The target was a PadR-family DNA-binding transcriptional regulator from Bacteroidota.

Target sequence: MAISNELFKGTLQTIILHLLSENERMYGYEITQKVKSVTQGELLLKEGALYPALHKLEAAGLLETSTEIVDNRLRKYYALSKDGKAEVLNKLQEARDFIQNLQLLLNLKPSY

Starting antibody Fv, numbered sequentially along each chain: VH: QVQLQESGPGLVKPSETLSLTCTVSGFSVTSHDLHWVRQAPGKGLEWLGVIITSGITAYNTPFTSRLTISVDTSKNQFSLKLSSVTAADTAVYYCARALETYFDHWGQGTLVTVSS VL: EIVLTQSPDFQSVTPKEKVTITCRASQSVGTDLHWYQQKPDQSPKLLIKHASTLDSGIPSRFSGSGSGTDFTLTINSLEAEDAATYYCQQTYELPWTFGQGTKLEIK

Backbone model:
């Protein structure tokens, strides 16, 4: 089952911030693979959506980046900034509230 | 708007040092990995080297003894110096920004001719 | 050093036809293989990243496929503006390398 592009767009920044709160740092490909793994292949995060979202978060001061040479390869890592760590909590609470309200509006049973 | 622009002398004498500057705008030279690529007339693209965000450099094997890439953060520029040039170093030189591992922005390129 | 070999070196093609360009790596590069287009007297332009992902703004007639050692760039209905030289690039390991290029001309 695939999540529609419209529903996914609204949550992409929250998903990125959350993944980076659970991992000290990740590079872009790792983020795509983690999304695929957690959703058992049901959600595929494409680079065309990922990198604009990463850039927007970085421009907002919520991410820090670093590059390393690891095993003769270049890797650009993303991590939460101090402000990013604070913002992830707000974003998760907003997502929780949105899900609850959407369930009420659509008469959906909770899935937990 | 992301832009990169190469500048420097178009003519360099053999055995001297080729020196180029890349001026960037729309981003900081410290926020992305910055590369030099060249293209001899009528030939393909050749990767020269990179300076990564920490300031560490890596150079293509034939250039390890002659090439220096450096950053000037106050001017938002990075540069290339290639010593002991010969006619084989005649090429169009490009600066490029990498987004992760691919070049998302290139400069216009500048032709450097090595001739007596 | 990873050597990329493109085929063909040169191809003269009729508009609206399908064009296929191959890139073979001397060892596996996973999907760290990208394609660039370069028109005469211009800088290279990114077309496809990570083997198969179209860059933003690139026409859908372009596509890429492959992983490991064998990669393909396809132009499904050639336009006159597609006359250019095409390069594959691997970024799996340093030094980064390019294929020798494939020049397409319009008949």
């Amino acid at each position: 089952m695939a999540i529609s592009n419209e529903l996914f767009k609204g949550t992409l920044q929250t998903i990125i911030l959350h993944l980076l709160s659970e991992n000290e740092r990740m590079y872009g490909y790792e983020i795509t693979q983690k999304v695929k793994s957690v959703t058992q292949g049901e959600l595929l995060l494409k680079e065309g959506a990922l990198y604009p979202a990463l850039h927007k978060l970085e421009a907002a001061g919520l991410l820090e980046t670093s590059t390393e040479i690891v095993d003769n390869r270049l890797r650009k890592y993303y991590a939460l900034s101090k402000d990013g760590k604070a913002e992830v909590l707000n974003k998760l609470q907003e997502a929780r509230d949105f899900i609850q309200n959407l369930q009420l509006l659509l008469n959906l049973k909770p899935s937990y | 708007q992301v832009q990169l622009q190469e500048s420097g002398p178009g003519l360099v004498k053999p055995s001297e040092t080729l020196s180029l500057t890349c001026t960037v705008s729309g981003f900081s030279v410290t926020s992305h990995d910055l590369h030099w690529v060249r293209q001899a007339p009528g030939k393909g693209l050749e990767w020269l080297g990179v300076i990564i965000t920490s300031g560490i450099t890596a150079y293509n094997t034939p250039f390890t003894s002659r090439l220096t890439i450096s950053v000037d953060t106050s001017k938002n520029q990075f540069s290339l110096k290639l010593s002991s040039v010969t006619a084989a170093d005649t090429a169009v030189y490009y600066c490029a920004r990498a987004l992760e591992t691919y070049f998302d922005h290139w400069g216009q390129g500048t032709l450097v001719t090595v001739s007596s | 050093e990873i050597v990329l070999t493109q085929s063909p070196d040169f191809q003269s093609v009729t508009p609206k036809e399908k064009v296929t360009i191959t890139c073979r790596a001397s060892q596996s590069v996973g999907t760290d293989l990208h394609w660039y287009q370069q028109k005469p007297d211009q800088s290279p332009k990114l077309l496809i990243k990570h083997a198969s992902t179209l860059d933003s703004g690139i026409p859908s007639r372009f596509s890429g496929s492959g992983s490991g050692t064998d990669f393909t760039l396809t132009i499904n209905s050639l336009e006159a503006e597609d006359a250019a030289t095409y390069y594959c690039q691997q970024t799996y390991e340093l030094p980064w390398t390019f294929g020798q290029g494939t020049k397409l001309e319009i008949k």

Every structure and every effect on binding described here was computed rather than measured.

The first variant carried heavy-chain V50K and E100Q. Val50 had rested against target Leu74, while Glu100 had hydrogen-bonded to target Tyr51 and the Gly28 backbone. The variant was a far poorer predicted binder and could not be placed reliably on the target. A lysine beside a hydrophobic residue and the loss of an acid were both plausible causes. The starting design remained the parent.

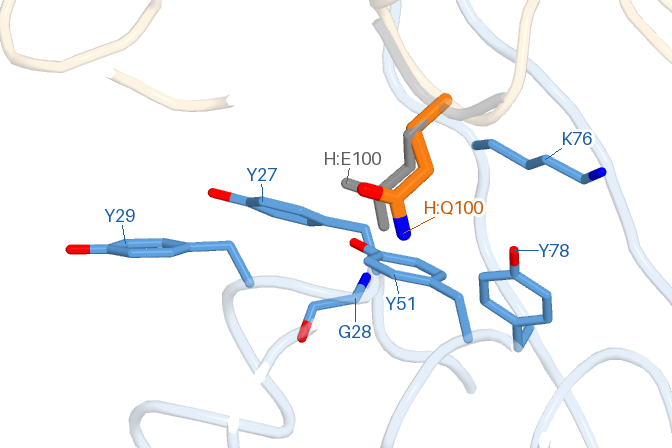
Heavy-chain E100Q, overlaid on the parent's pose, with the old side chain gray, the new one orange, and target residues including Gly28, Tyr51 and Lys76 blue. Dashes in these pictures mark polar contacts in a single prediction; some don't hold up in repeat predictions, and the text doesn't count them.

Heavy-chain L99E was paired with light-chain Y92D. Leu99 had only grazed target Tyr51 and Lys76; Tyr92 had lain against target Arg73 and made a backbone hydrogen bond to it. The pair was predicted to boost binding and was carried forward. Glu99 formed a salt bridge with Lys76, and Asp92 another with Arg73. Pairing acids with these basic residues apparently outweighed both Glu99's proximity to target Glu58 and the loss of light-chain Asp32's bridge to Arg73.

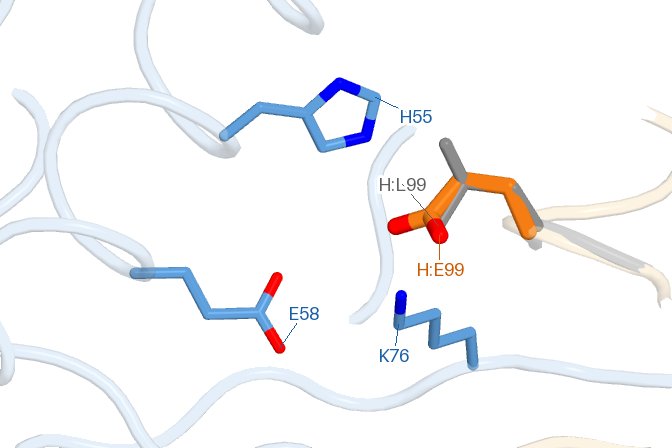
Heavy-chain L99E near target His55, Glu58 and Lys76, with the old binder overlaid on the new pose.

Next came heavy-chain E99N and light-chain L94T. Glu99 had bridged to target Lys76, and Leu94 had nestled among target Ile69, Asn72 and Leu74, its backbone hydrogen-bonded to Asn72. This variant was predicted to bind far more weakly, and no dependable pose emerged. Giving up a charge pair and a hydrophobic contact together probably cost too much.

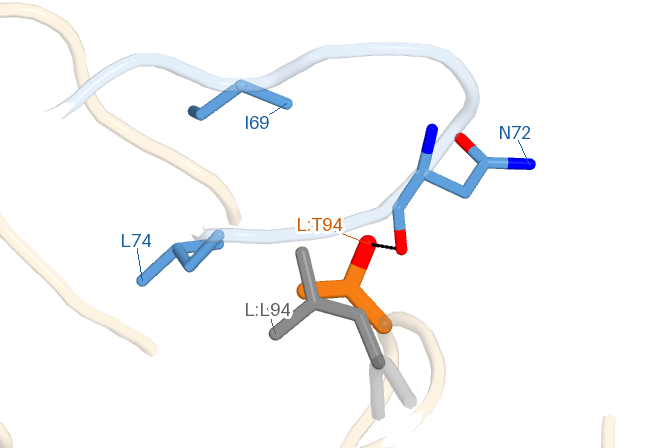
Light-chain L94T beside target Ile69, Asn72 and Leu74.

Light-chain D92I and L94W replaced the acid paired with target Arg73 and the leucine touching target Ile69, Asn72 and Leu74. They were expected to reduce affinity sharply. The antibody adopted a different pose, with Trp94 against target Leu89 and Ile92 lacking a consistent partner. The bulky indole may not have fitted the original site, and isoleucine could not replace the salt bridge.

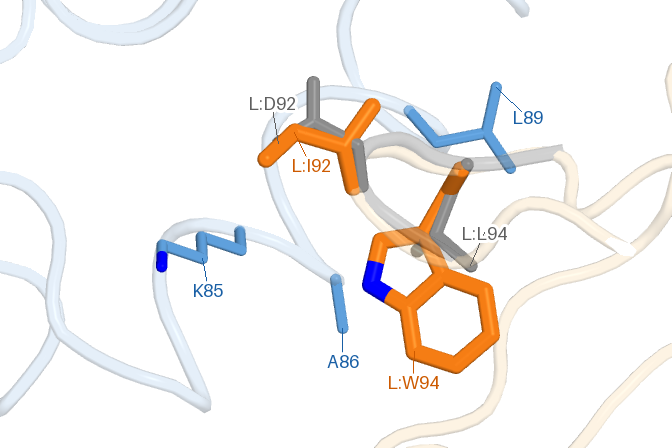
Light-chain L94W and D92I with target Lys85, Ala86 and Leu89, the old binder overlaid on the new pose.

Another variant combined heavy-chain D33Q and E100S. Asp33 had hydrogen-bonded to target Thr67. In this parent, Glu100 lay against target Tyr51, hydrogen-bonded to His55 and Tyr78, and formed a salt bridge with Lys76. The result was a much poorer predicted binder. Gln33 touched target Thr67 and Leu74 without a hydrogen bond, while Ser100 merely rested on Lys76. Serine was probably unable to sustain the polar network, being short and uncharged.

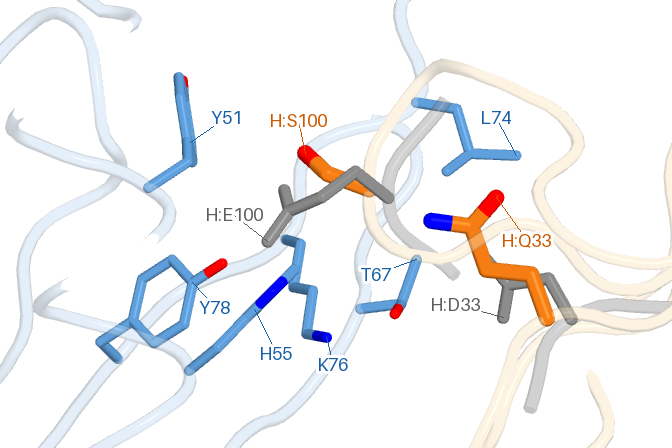
Heavy-chain E100S and D33Q among target Tyr51, His55, Thr67, Leu74, Lys76 and Tyr78.

Light-chain H50F and E93I followed. His50 had leaned on target Glu47 and Tyr51, whereas Glu93 had scarcely reached target Asn72 and Arg73. Predicted to bind more tightly, this variant became the parent. Phe50 kept both partners and Ile93 settled against Arg73, although light-chain Asp92 and Leu94 each lost a backbone hydrogen bond. Better nonpolar packing, against the tyrosine ring or the arginine's hydrocarbon stem, may have supplied the gain.

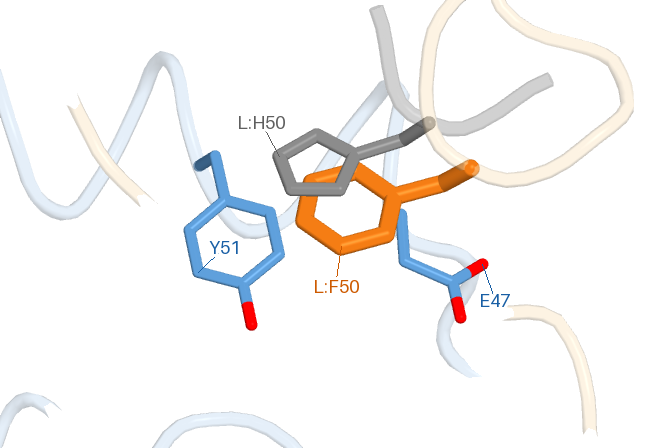
Light-chain H50F beside target Glu47 and Tyr51.

Heavy-chain I52T was tried with light-chain F50L. Ile52 had spanned target Thr67, Glu68, Ile69 and Leu74, and Phe50 had contacted target Glu47 and Tyr51. The mutations were predicted to diminish binding. Thr52 reached only Thr67, though heavy-chain Ile56 now met Ile69; Leu50 retained the phenylalanine's partners. Either the reduced hydrophobic coverage or the missing aromatic ring could have been responsible.

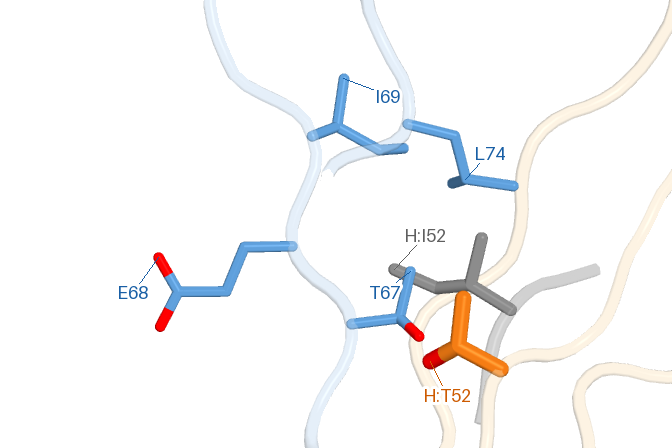
Heavy-chain I52T with target Thr67, Glu68, Ile69 and Leu74.

Heavy-chain H35D and light-chain F50N altered a histidine that skimmed target Leu74 and the ring lying on target Glu47 and Tyr51. Together they were expected to reduce affinity greatly. Asp35 had no stable contact and Asn50 only brushed Glu47. A new hydrogen bond from heavy-chain Thr53 to the target Thr67 backbone apparently could not offset the lost packing, and an acid near Leu74 may have added a penalty.

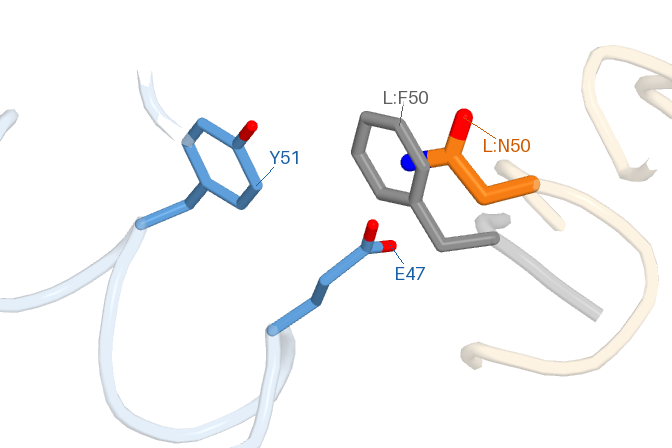
Light-chain F50N with target Glu47 and Tyr51.

Heavy-chain I56G accompanied the light-chain reversion F50H. Ile56 had lightly touched target Ile69, while Phe50 had covered target Glu47 and Tyr51. This was a poorer predicted binder. His50 kept only Tyr51, and Gly56 made no lasting contact. Heavy-chain Glu99 also lost a hydrogen bond to target His55, and light-chain Leu94 lost its contact with Ile69. The result fitted a preference for phenylalanine, though glycine might also have loosened its loop.

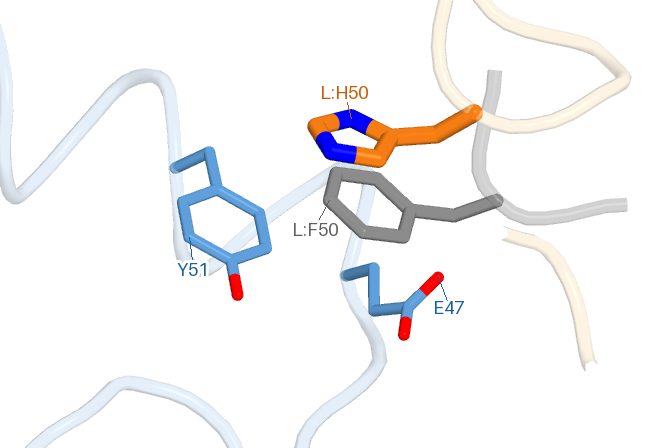
Light-chain F50H near target Glu47 and Tyr51.

Heavy-chain T53L and Y102H changed two peripheral residues, which had grazed target Thr67 and His55 respectively. The variant was predicted to bind more weakly. Leu53 rested on target Ser66, and His102 found no regular partner. These small contact changes did not explain the decline.

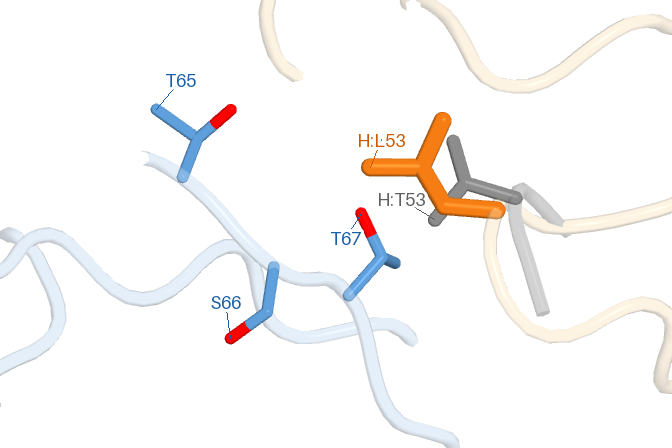
Heavy-chain T53L beside target Thr65, Ser66 and Thr67.

Heavy-chain D33V was combined with light-chain G30L. Asp33 had touched and hydrogen-bonded to target Thr67, whereas Gly30 had made no consistent contact. The combination was expected to enhance affinity, and it became the parent. Val33 stayed against Thr67 without the hydrogen bond, and Leu30 reached target Tyr29. The gain could have come from the new hydrophobic contact, from no longer having to strip water from an aspartate, or from both.

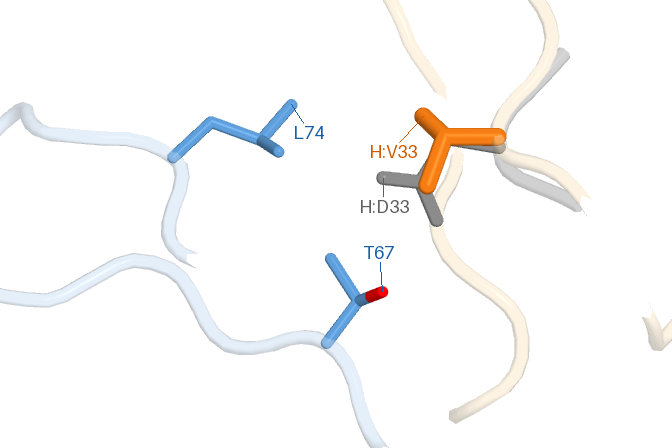
Heavy-chain D33V near target Thr67 and Leu74.

Heavy-chain E100F and light-chain D92Y exchanged acids for aromatics. Glu100 had engaged target Tyr51, His55, Lys76 and Tyr78, and Asp92 had paired with target Arg73. A far poorer predicted binder resulted. Phe100 lay against target Tyr51, Arg75 and Lys76, and Tyr92 against Arg73, while heavy-chain Val50 lost touch with target Leu74. Ring packing seemed a poor substitute for the salt bridges and hydrogen bonds.

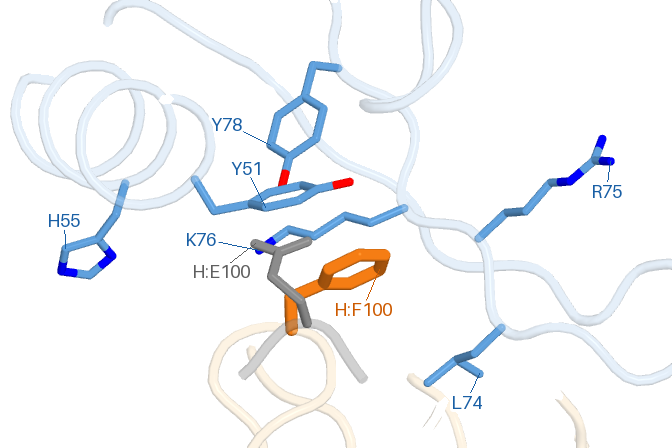
Heavy-chain E100F among target Tyr51, His55, Arg75, Lys76 and Tyr78.

Heavy-chain I52L and light-chain F50W revisited the isoleucine on target Thr67, Glu68, Ile69 and Leu74 and the phenylalanine on target Glu47 and Tyr51. Predicted binding was essentially unchanged, so the parent was retained. Both replacements kept all those contacts, suggesting that the sites accepted different shapes provided their aliphatic and aromatic characters were preserved.

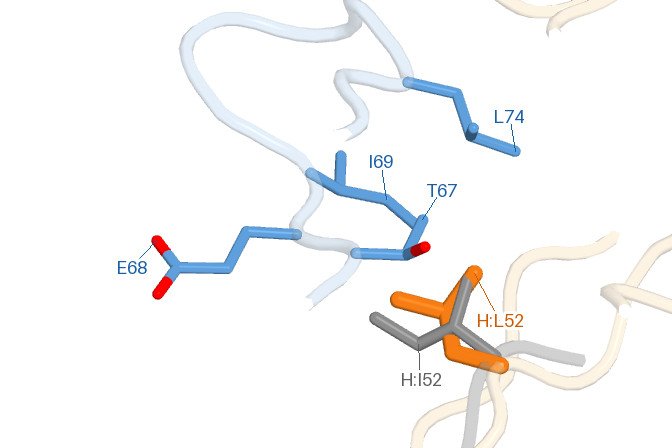
Heavy-chain I52L against target Thr67, Glu68, Ile69 and Leu74.

In the variant with heavy-chain I56V and light-chain I93T, the former isoleucine had brushed target Ile69 and the latter had rested on target Arg73. It was predicted to bind about as tightly as the parent, which stayed in place. Val56 still skimmed Ile69, and Thr93 only grazed target Asn72 and Arg73. The packing by Ile93 therefore appeared dispensable.

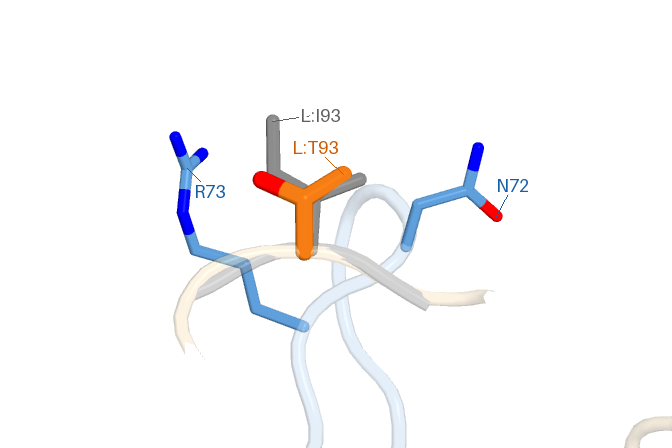
Light-chain I93T beside target Asn72 and Arg73.

Heavy-chain V33L and light-chain I93S replaced residues lying against target Thr67 and Arg73 respectively. This pair was predicted to diminish binding. Ser93 made only glancing contacts, and Leu33 switched to target Leu74, which heavy-chain Val50 no longer touched. Heavy-chain Glu99 and Glu100 pressed against target Lys76, but Glu100 lost its packing with Tyr51 and hydrogen bond to His55. Since threonine had been tolerated at light-chain 93, crowding by the larger leucine seemed the likelier cause.

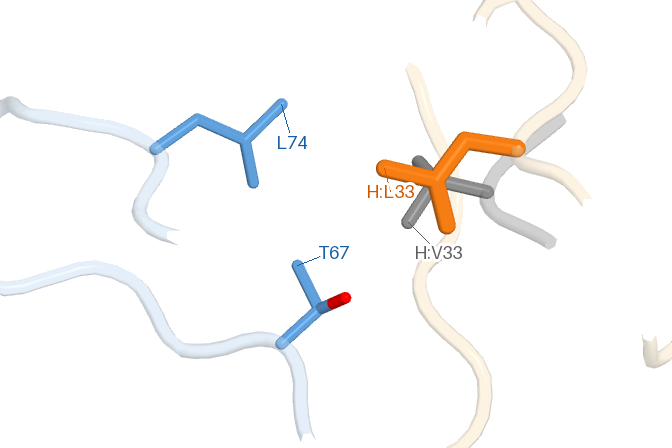
Heavy-chain V33L with target Thr67 and Leu74.

Light-chain D92E and I93Q altered two neighbors of target Arg73, one salt-bridged to it and the other resting on it. They were expected to leave affinity much as it was and were not kept. Glu92 preserved the bridge and added packing, Gln93 made only faint contacts, and light-chain Leu94 regained a backbone hydrogen bond to target Asn72. Charge seemed to matter more than length at position 92.

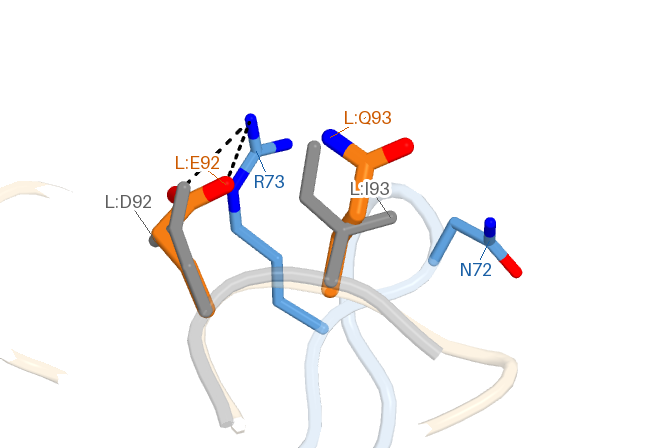
Light-chain D92E and I93Q near target Asn72 and Arg73.

Heavy-chain E100D was joined by the light-chain reversion L30G. Glu100 had contacted target Tyr51, His55, Lys76 and Tyr78, and Leu30 had leaned on target Tyr29. The variant was predicted to bind much more weakly. Asp100 engaged only Tyr51, and Gly30 had no stable partner. Light-chain Thr31 also lost its hydrogen bond to target Glu47, and light-chain Thr53 its contact with target Gly48. Aspartate probably lacked the reach for the polar network, though its effect could not be separated from removing the leucine.

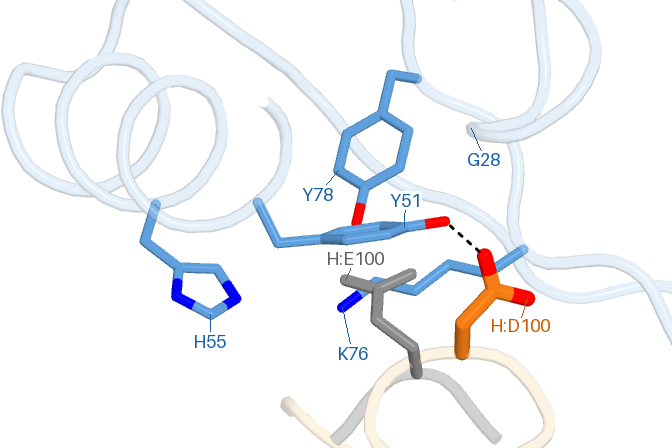
Heavy-chain E100D among target Gly28, Tyr51, His55, Lys76 and Tyr78.

Heavy-chain I56P and E100F replaced the isoleucine skimming target Ile69 and the glutamate linking target Tyr51, His55, Lys76 and Tyr78. The mutations were expected to reduce affinity. Pro56 remained at the fringe, Phe100 lay against Tyr51, Lys76 and Tyr78, and heavy-chain Val50 lost contact with target Leu74. Again, the missing hydrogen bonds and salt bridge offered the likeliest explanation.

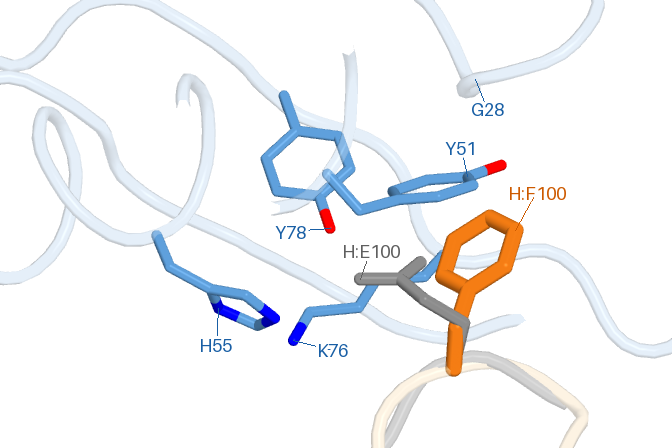
Heavy-chain E100F with target Gly28, Tyr51, His55, Lys76 and Tyr78.

The best design overall carried heavy-chain D33V and L99E with light-chain G30L, H50F, Y92D and E93I. It was a far better predicted binder than the starting antibody, and its interface was modelled with confidence.

Final sequences: VH: QVQLQESGPGLVKPSETLSLTCTVSGFSVTSHVLHWVRQAPGKGLEWLGVIITSGITAYNTPFTSRLTISVDTSKNQFSLKLSSVTAADTAVYYCARAEETYFDHWGQGTLVTVSS VL: EIVLTQSPDFQSVTPKEKVTITCRASQSVLTDLHWYQQKPDQSPKLLIKFASTLDSGIPSRFSGSGSGTDFTLTINSLEAEDAATYYCQQTDILPWTFGQGTKLEIK

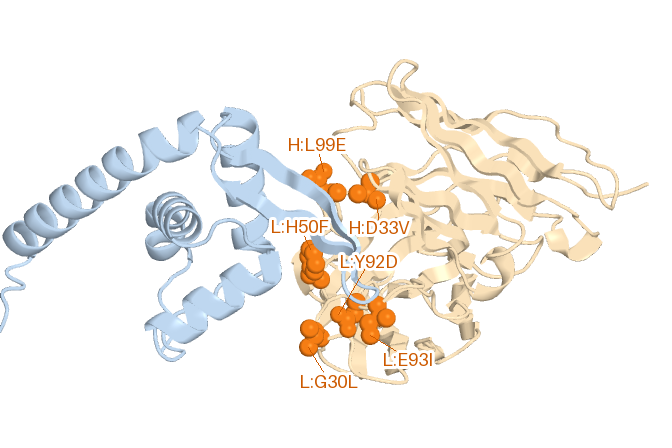
The whole final complex, with the target pale blue, the binder pale orange and side chains that differ from the start as orange spheres.

Against this target, the predictions favored acids facing its basic residues: glutamates at heavy-chain 99 and 100 for target Lys76 and nearby His55, and either aspartate or glutamate at light-chain 92 for target Arg73. Heavy-chain Glu100 also reached target Tyr51 and Tyr78, and every variant that replaced it was a poorer predicted binder.

Around these charges, they favored well-fitted hydrophobic side chains. Heavy-chain Val33, Val50 and isoleucine or leucine at 52, with light-chain Leu94 and Trp96, covered the target strands bearing Thr67, Ile69 and Leu74. On the target helices, Glu47 and Tyr51 suited phenylalanine or tryptophan at light-chain 50, and Tyr29 suited leucine at light-chain 30. Light-chain 93 was more permissive, and heavy-chain 56 accepted valine.

Because mutations came in pairs, these individual preferences remained inferences. Taken together, the predictions argued against neutralizing the three acids, shortening heavy-chain Glu100, enlarging heavy-chain 33 or light-chain 94, and placing small polar residues at heavy-chain 52 or light-chain 50 and 94.